Q: What chemical problem does this site pose?

A: The target, a DUF2188 domain-containing protein from Cellulomonadaceae, offers a helical face that mixes nonpolar and charged side chains, flanked by loops bearing aromatic rings. A binder has to cover the greasy parts while leaving the charges with water or hydrogen-bond partners. All structures here, and all verdicts on binding, are computed rather than measured.

Q: The target sequence is: MVQVHTVYEAYTWRNMVDGLQQGTPWTSRTTAVAEGRAIAIELACEHSVHDVDGSVLERRDYGAAEPGVWPGAMRYTA

The starting nanobody is: EVQLVESGGGTVQPGGSLRLSCEVSGTFLFIYGQGWDRQAPGKQRELVATIGVLGKKNYADSVKGRFAISRDKDKNTVYLEMNNLKPEDTAVYYCDVRYVPDDDGEFTTSWGQGTQVTVSS

Predicted starting complex, target first:
């Protein structure tokens, strides 16, 4: 089962998929979490955010995501 | 803020081809998706093709096998190759970019002004 883990490692926040870093190491947790969410939606999988001590801060399953539905409140305007 | 520069629309006969381009410029931390939407008169805007942060491509069923999305990551430019065009492909086509502009982590979407694609005999 594929999952995205946002973790703190080597003084940066980074996203891990199957033990491999995807995307960019960020100094901002908020930015890394946003990247991790985007990756999880693309892969239609769970996203877990881990604090510096390893505890899970949040977890969200995107397994039911519709193709072409992107994270956040996406609105089409006329 | 970002700016989108679209090109490539026009009028073509059925069976013809067009190539749309969309270059994204401006200030952002990262782009997590790019794509194309379309809207025909009297219809809802629909997603045509997307390419995500990992490069995964998705297409509407009505265009699979005929349209191909691609991206030049170094130029933040997305392309839509449209082949074997049909009258039902007639619509205004909009480039979209999905990005995170700054450290607050909020997802933001911007669209281009739209370019008309007309397929007629």
């Amino acid at each position: 089962m594929v999952q995205v883990h946002t973790v703190y490692e080597a003084y940066t926040w980074r996203n891990m998929v199957d033990g491999l870093q995807q995307g960019t190491p960020w100094t901002s947790r908020t930015t890394a979490v946003a990247e991790g969410r985007a990756i999880a939606i693309e892969l239609a999988c769970e996203h877990s955010v881990h604090d510096v001590d390893g505890s899970v801060l949040e977890r969200r399953d995107y397994g039911a995501a519709e193709p072409g539905v992107w994270p956040g409140a996406m609105r089409y305007t006329a | 803020e970002v700016q989108l520069v679209e090109s490539g629309g026009g009028t073509v006969q059925p069976g013809g081809s067009l190539r749309l381009s969309c270059e994204v410029s401006g200030t952002f931390l990262f782009i997590y998706g790019q794509g194309w939407d379309r809207q025909a008169p009297g219809k809802q805007r629909e997603l045509v093709a997307t390419i995500g942060v990992l490069g995964k491509k998705n297409y509407a069923d009505s265009v699979k096998g005929r349209f191909a999305i691609s991206r030049d990551k170094d130029k933040n430019t997305v392309y839509l190759e449209m082949n074997n065009l049909k009258p039902e492909d007639t619509a205004v086509y909009y480039c979209d970019v999905r990005y995170v502009p700054d450290d607050d982590g909020e997802f933001t979407t911007s669209w281009g002004q739209g370019t008309q694609v007309t397929v007629s005999s």

How do they meet?

A: Numbering runs sequentially along each chain, without an antibody scheme. CDR1 lies against the target's Trp26, Trp70 and helix, CDR2 gathers around its Ile39 and Glu42, and CDR3 reaches both the helix and Trp70. Each variant mutates the binder and is compared with the baseline, the best design so far.

Q: Phe30 in CDR1 packs against the target's Trp26, Thr31, Ala34 and Glu35. Does F30I affect binding?

A: It seems to: predicted binding weakens. Isoleucine keeps three of those partners but loses Ala34. A flat ring probably spans this patch better than a shorter, branched chain.

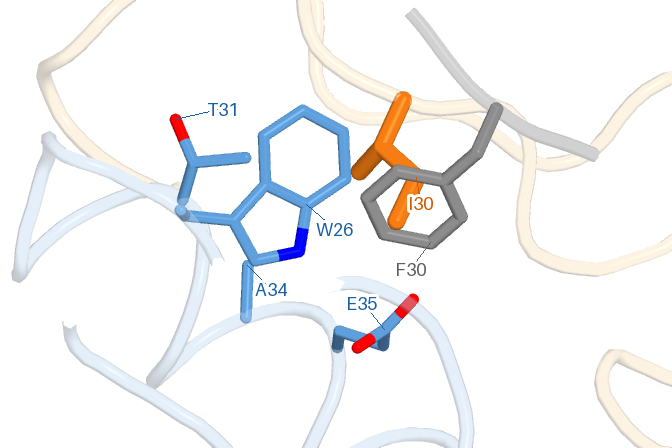
F30I beside target Trp26, Thr31, Ala34 and Glu35, with the old side chain gray, the new one orange and target residues blue. The close-ups each come from a single predicted structure, whose polar contacts are dashed; the discussion ignores those that don't recur across predictions.

Q: Gly52 in CDR2 grazes target Glu42 and Trp70, and Asp104 in CDR3 grazes target Thr30. Is G52K with D104G beneficial, detrimental or neutral?

A: Strongly detrimental, by prediction. No reliable binding arrangement emerges. Lysine may not fit where glycine sat, or the new glycine may loosen CDR3; the two cannot be separated.

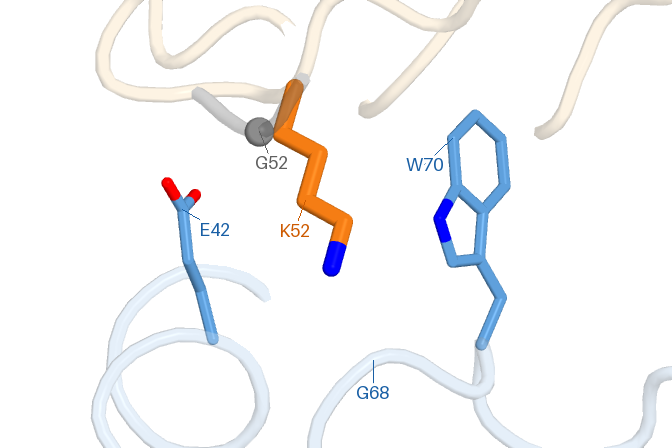
G52K with target Glu42, Gly68 and Trp70.

Q: Asn58 in CDR2 has no consistent partner. Would N58H make a stronger or weaker candidate?

A: Neither; it is predicted to be about equivalent, so the baseline stays. Histidine reaches target Pro67 and Gly68, but touching that loop apparently adds little.

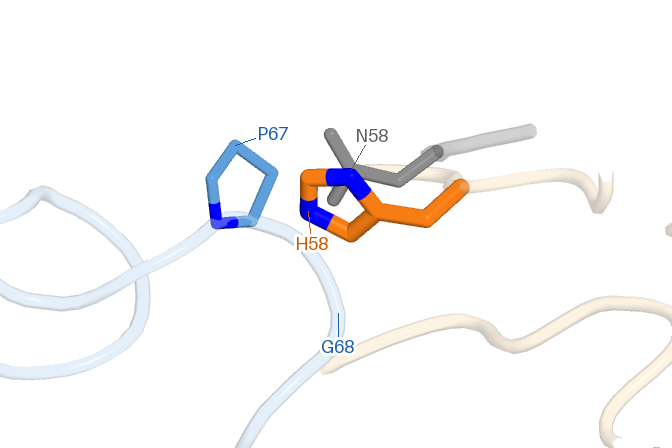
N58H with target Pro67 and Gly68.

Q: Gly52 lies just within reach of target Glu42 and Trp70, while Asp103 in CDR3 skims target Ser28, Thr30 and Thr31. What's the likely effect of G52W with D103S?

A: Likely a loss in binding, and the complex again cannot be placed with confidence. Two chemically different large residues at 52 now accompany this result, suggesting limited room, although neither comes alone.

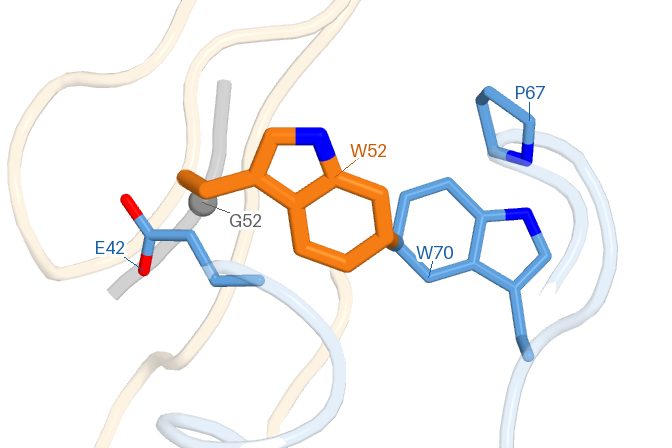
G52W with target Glu42, Pro67 and Trp70.

Q: Arg98 in CDR3 rests on target Trp70, and Asp104 brushes target Thr30. Characterise the outcome of R98K with D104G.

A: Impaired binding is predicted. Lysine keeps Trp70 and adds target Ala73, while glycine still brushes Thr30. These contacts don't explain the loss; extra loop flexibility is one possibility.

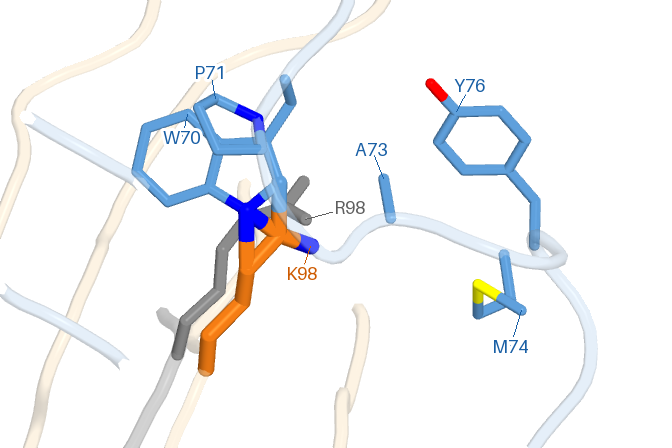
R98K with target Trp70, Pro71, Ala73, Met74 and Tyr76.

Q: Gly105 in CDR3 lightly touches target Thr30 and Ala34. Tell me whether G105A matters.

A: It appears to: modelled binding weakens. Alanine makes no lasting contact. Glycine permits backbone angles that other residues resist, and the loop may need them here.

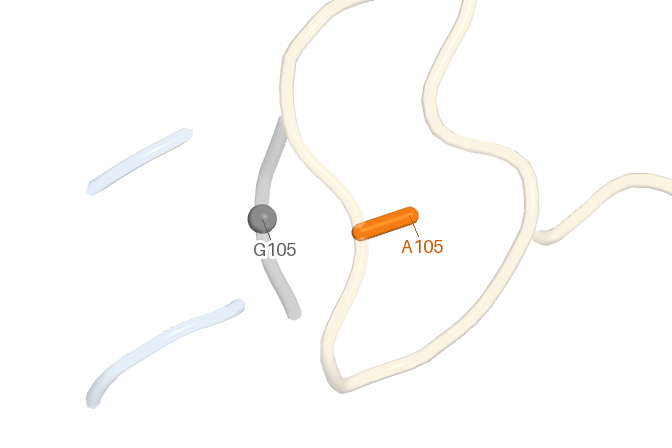
G105A, with the old binder laid onto the new pose and no target residue close enough to draw.

Q: In CDR2, Ile51 grazes target Trp70. Leu54 packs against target Gln22, Ile39, Glu42 and Leu43, and its backbone hydrogen-bonds to Glu42. Which label suits I51G with L54D?

A: Detrimental, with a large predicted loss and no dependable pose. Aspartate would bring a negative charge to a greasy patch beside Glu42, while removing Ile51 could undermine the loop. Either might be responsible.

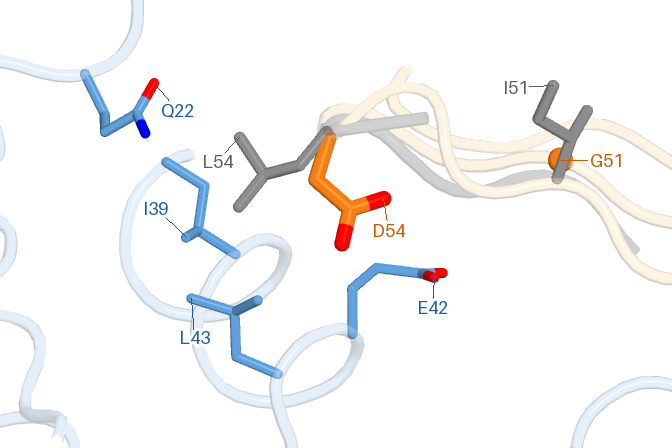
L54D and I51G with target Gln22, Ile39, Glu42 and Leu43.

Q: Val100 in CDR3 only just reaches target Ala34. Is V100F a stronger or weaker candidate?

A: Weaker, the prediction suggests. The ring packs on target Ala34 and Arg37, but the binder shifts and its Phe107 loses those same partners. Binder Phe30 trades Thr31 for Ala38, and Leu29 picks up Thr30 and Ala34. The new ring seems to displace useful packing.

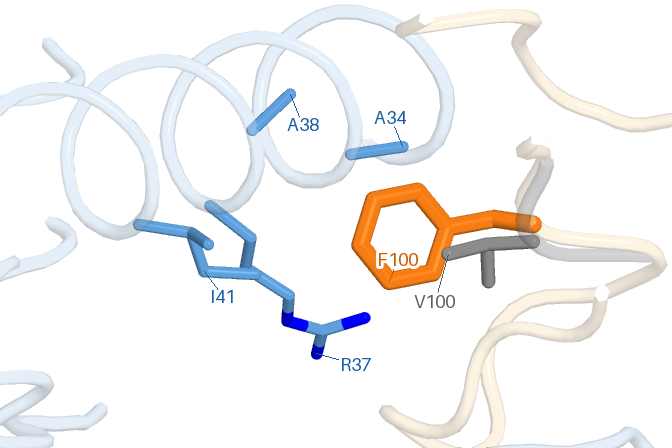
V100F with target Ala34, Arg37, Ala38 and Ile41, the old binder laid onto the new pose.

Q: Tyr32 in CDR1 sits against target Ala38 and Trp70. What is Y32A likely to do?

A: Likely a gain in binding, and this becomes the baseline. Alanine only skims those residues, and the binder repositions. Tyrosine may have been propping the surfaces apart, so a residue in contact is not necessarily helping.

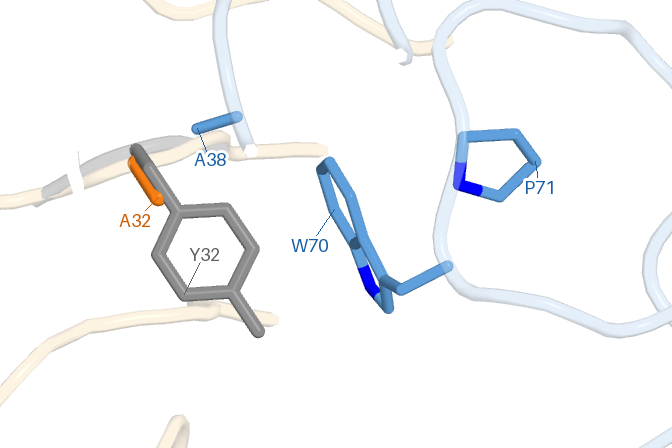
Y32A with target Ala38, Trp70 and Pro71.

Q: Leu54 covers target Gln22, Ile39, Glu42 and Leu43, and Phe107 in CDR3 covers target Ala34, Arg37 and Ala38. Characterise L54Y with F107L.

A: Severely impaired binding is predicted. Tyrosine adds target Val17 and keeps the backbone hydrogen bond to Glu42, but stops packing against that residue. Leu107 retains only Ala38. Poorer fit at either position could contribute.

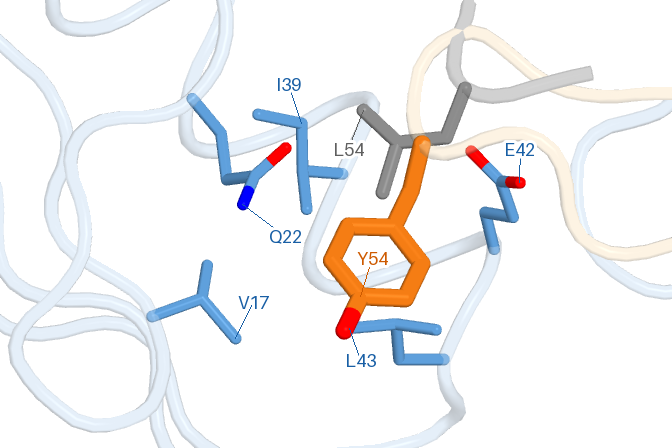
L54Y with target Val17, Gln22, Ile39, Glu42 and Leu43.

Q: Gly33 in CDR1 has a faint contact with target Trp70, as Asp104 does with target Thr30. Does G33V with D104S affect binding?

A: It seems to: predicted binding improves, and both mutations join the baseline. Valine packs on Trp70, while serine still only brushes Thr30. The pose moves, and binder Val53 loses a contact with target Ala38. Covering the tryptophan ring is a plausible cause, though removing the aspartate's charge may also count.

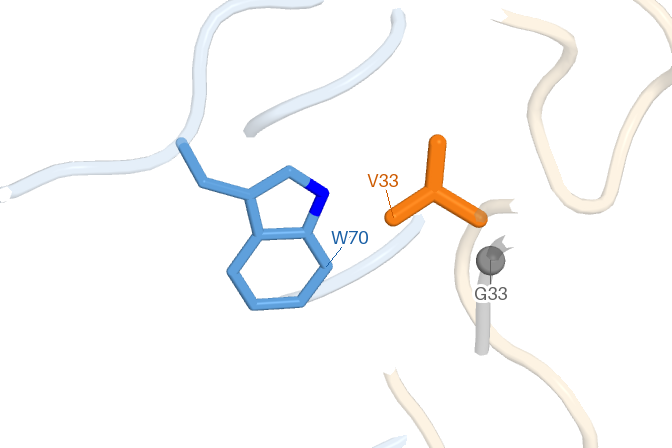
G33V with target Trp70.

Q: Leu29 in CDR1 leans on target Trp26, and the backbone of Gly55 in CDR2 hydrogen-bonds to target Glu42. Choose a label for L29F with G55N.

A: Detrimental, as modelled. Asn55 keeps the bond, but Phe29 finds no stable partner. The binder shifts: its Thr27 takes up Trp26, its Ile31 meets target Ala34 and Glu35, and its Phe30 loses those two along with Thr31. Dislodging Phe30 is probably costly, whichever mutation drives it.

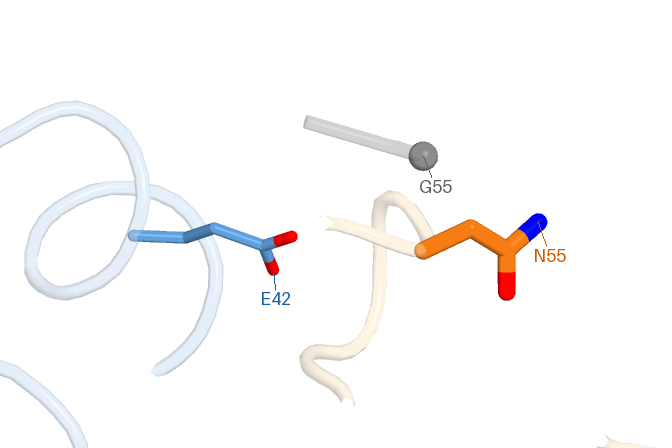
G55N with target Glu42.

Q: Thr109 in CDR3 has no persistent target contact. Would T109E be stronger or weaker?

A: Neither; predicted binding is about the same, and the baseline holds. Glutamate packs on target Met74 and hydrogen-bonds to the backbone of Arg75, but binder Arg98 comes off Trp70. Gain and loss may cancel.

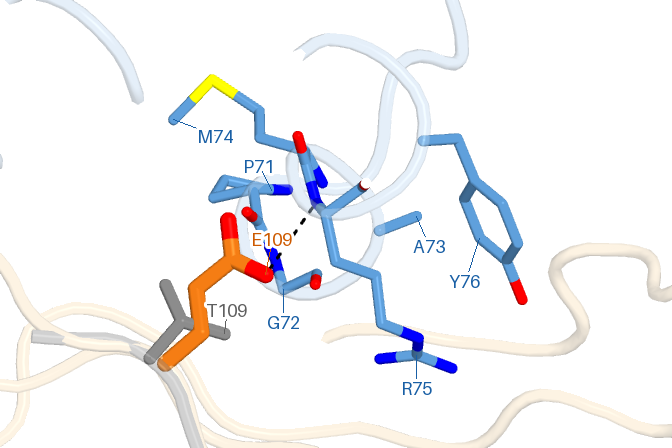
T109E with the target stretch from Pro71 to Tyr76.

Q: Val53 in CDR2 packs on target Ile39 and bonds through its backbone to Glu42, while Thr108 in CDR3 has no regular partner. What's the likely effect of V53L with T108A?

A: Likely a gain in binding, and both are carried forward. Leucine keeps the same partners and alanine gains none, so the contacts leave this unexplained. Leucine might fit Ile39 more snugly, or alanine might suit the loop's shape.

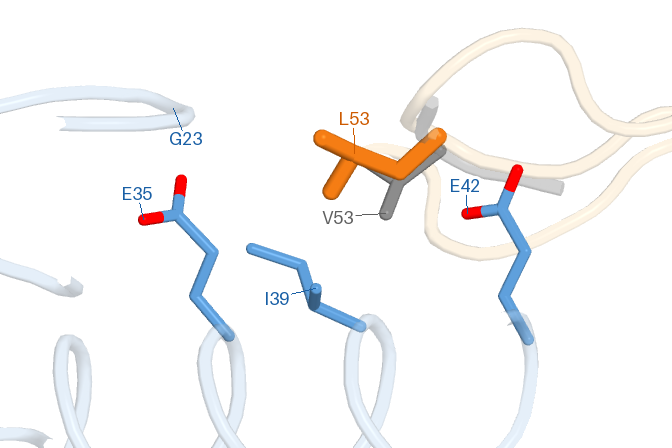
V53L with target Gly23, Glu35, Ile39 and Glu42.

Q: Leu29 now packs against target Trp26 and Thr31, and Ser104 grazes target Thr30. How would you characterise L29Q with S104T?

A: Greatly impaired binding, by prediction. Glutamine moves to target Ala34, and Thr104 loses touch. In the shifted pose, binder Ala32 leaves Trp70 for Ala38 and Ile41, and Val33 meets Glu42. Binder Leu54 loses Leu43, and Gly55 loses its bond to Glu42. Leu29 may anchor the whole arrangement, though its role isn't isolated.

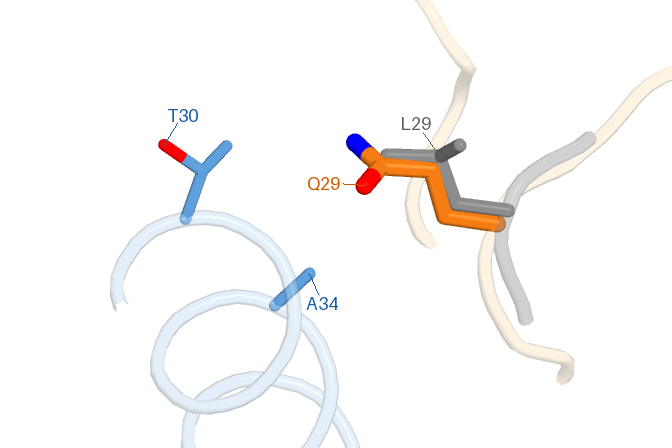
L29Q with target Thr30 and Ala34, the old binder laid onto the new pose.

Q: Leu53 rests on target Ile39, its backbone bonded to Glu42. Tell me whether L53W changes binding.

A: It seems to: computed binding weakens. Tryptophan keeps both interactions and adds target Gly23 and Glu35, while binder Asp103 gains a backbone hydrogen bond to Thr30. The added contacts don't account for a loss; perhaps the bulky ring crowds the site or screens Glu35 from water.

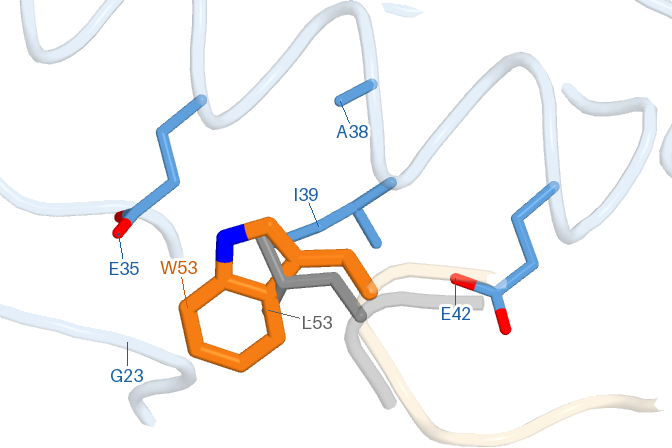
L53W with target Gly23, Glu35, Ala38, Ile39 and Glu42.

Q: Leu54 nestles among target Gln22, Ile39, Glu42 and Leu43, and Thr109 now skims target Met74, Arg75 and Thr77. Is L54F with T109I beneficial, detrimental or neutral?

A: Detrimental, the prediction says. Like tyrosine, phenylalanine keeps the backbone bond but loses packing on Glu42, hinting that rings fit less well here. However, Ile109 also loses contact, and framework Trp111 comes off target Arg75, so the cause may be shared.

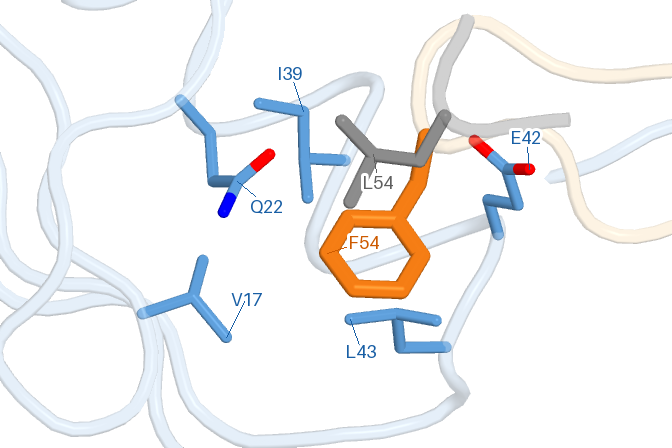
L54F with target Val17, Gln22, Ile39, Glu42 and Leu43.

Q: Arg98 lies on target Trp70, and Thr109 lightly meets target Met74, Arg75 and Thr77. Would R98K with T109S be a stronger or weaker candidate?

A: Neither; it is predicted to be equivalent, leaving the baseline unchanged. Lysine packs on Trp70 and Met74, serine grazes target Met74, Thr77 and Ala78, and binder Trp111 loses Arg75. Lysine thus looks tolerable, which points toward D104G in the earlier pairing, although the baselines differ.

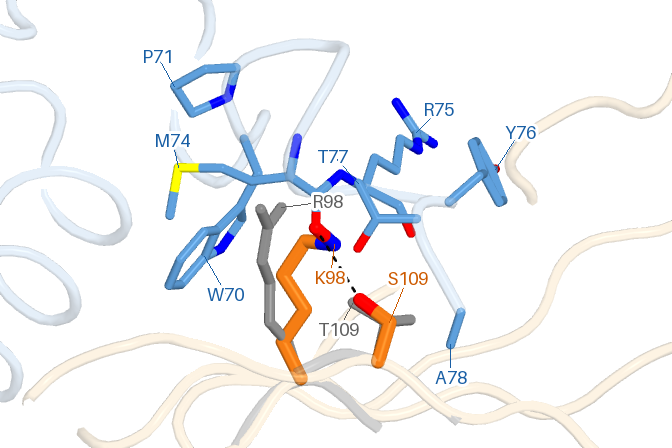
R98K and T109S with target Trp70, Pro71 and Met74 through Ala78.

Q: Which design is best overall?

A: The one carrying Y32A, G33V, V53L, D104S and T108A. It is predicted to bind far better than the start, with moderate confidence in the modelled interface.

Its sequence is: EVQLVESGGGTVQPGGSLRLSCEVSGTFLFIAVQGWDRQAPGKQRELVATIGLLGKKNYADSVKGRFAISRDKDKNTVYLEMNNLKPEDTAVYYCDVRYVPDDSGEFATSWGQGTQVTVSS

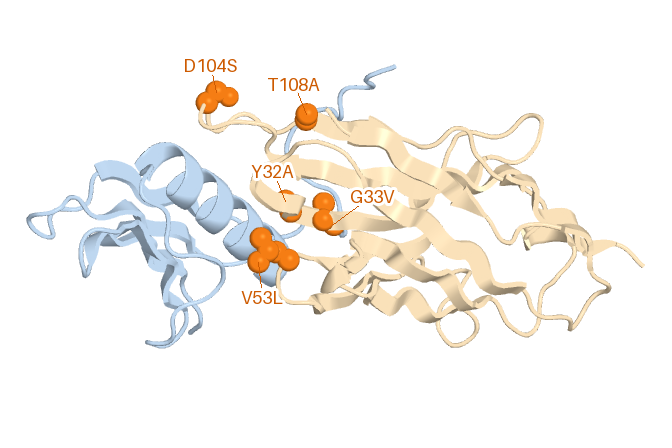
The final complex, with the target pale blue, the binder pale orange and side chains that differ from the start as orange spheres.

Q: What does this target want from a binder?

A: The predictions favor well-fitted nonpolar side chains around a backbone anchor. Target Glu42 takes hydrogen bonds from the binder's backbone at 53 through 56, with leucines at 53 and 54 covering the neighbouring Ile39 and Leu43. The patch around target Trp26 and Thr31 suits Leu29 and an aromatic ring at 30.

Target Trp70 is best served by small Ala32, compact Val33, a long cationic side chain at 98, and Phe107, which also covers the helix at Ala34 and Ala38. Framework Arg45 and Trp111 pack against target Tyr76.

The predictions argue against tyrosine at 32, tryptophan at 53, phenylalanine at 100 and alanine in place of Gly105. More tentatively, since these come only in pairs, they disfavor bulk at 52, rings or negative charge at 54, replacing Leu29, and glycine at 104. Extra contacts from 58 or 109 bring no predicted gain, so preserving the central fit appears to matter more than widening the interface.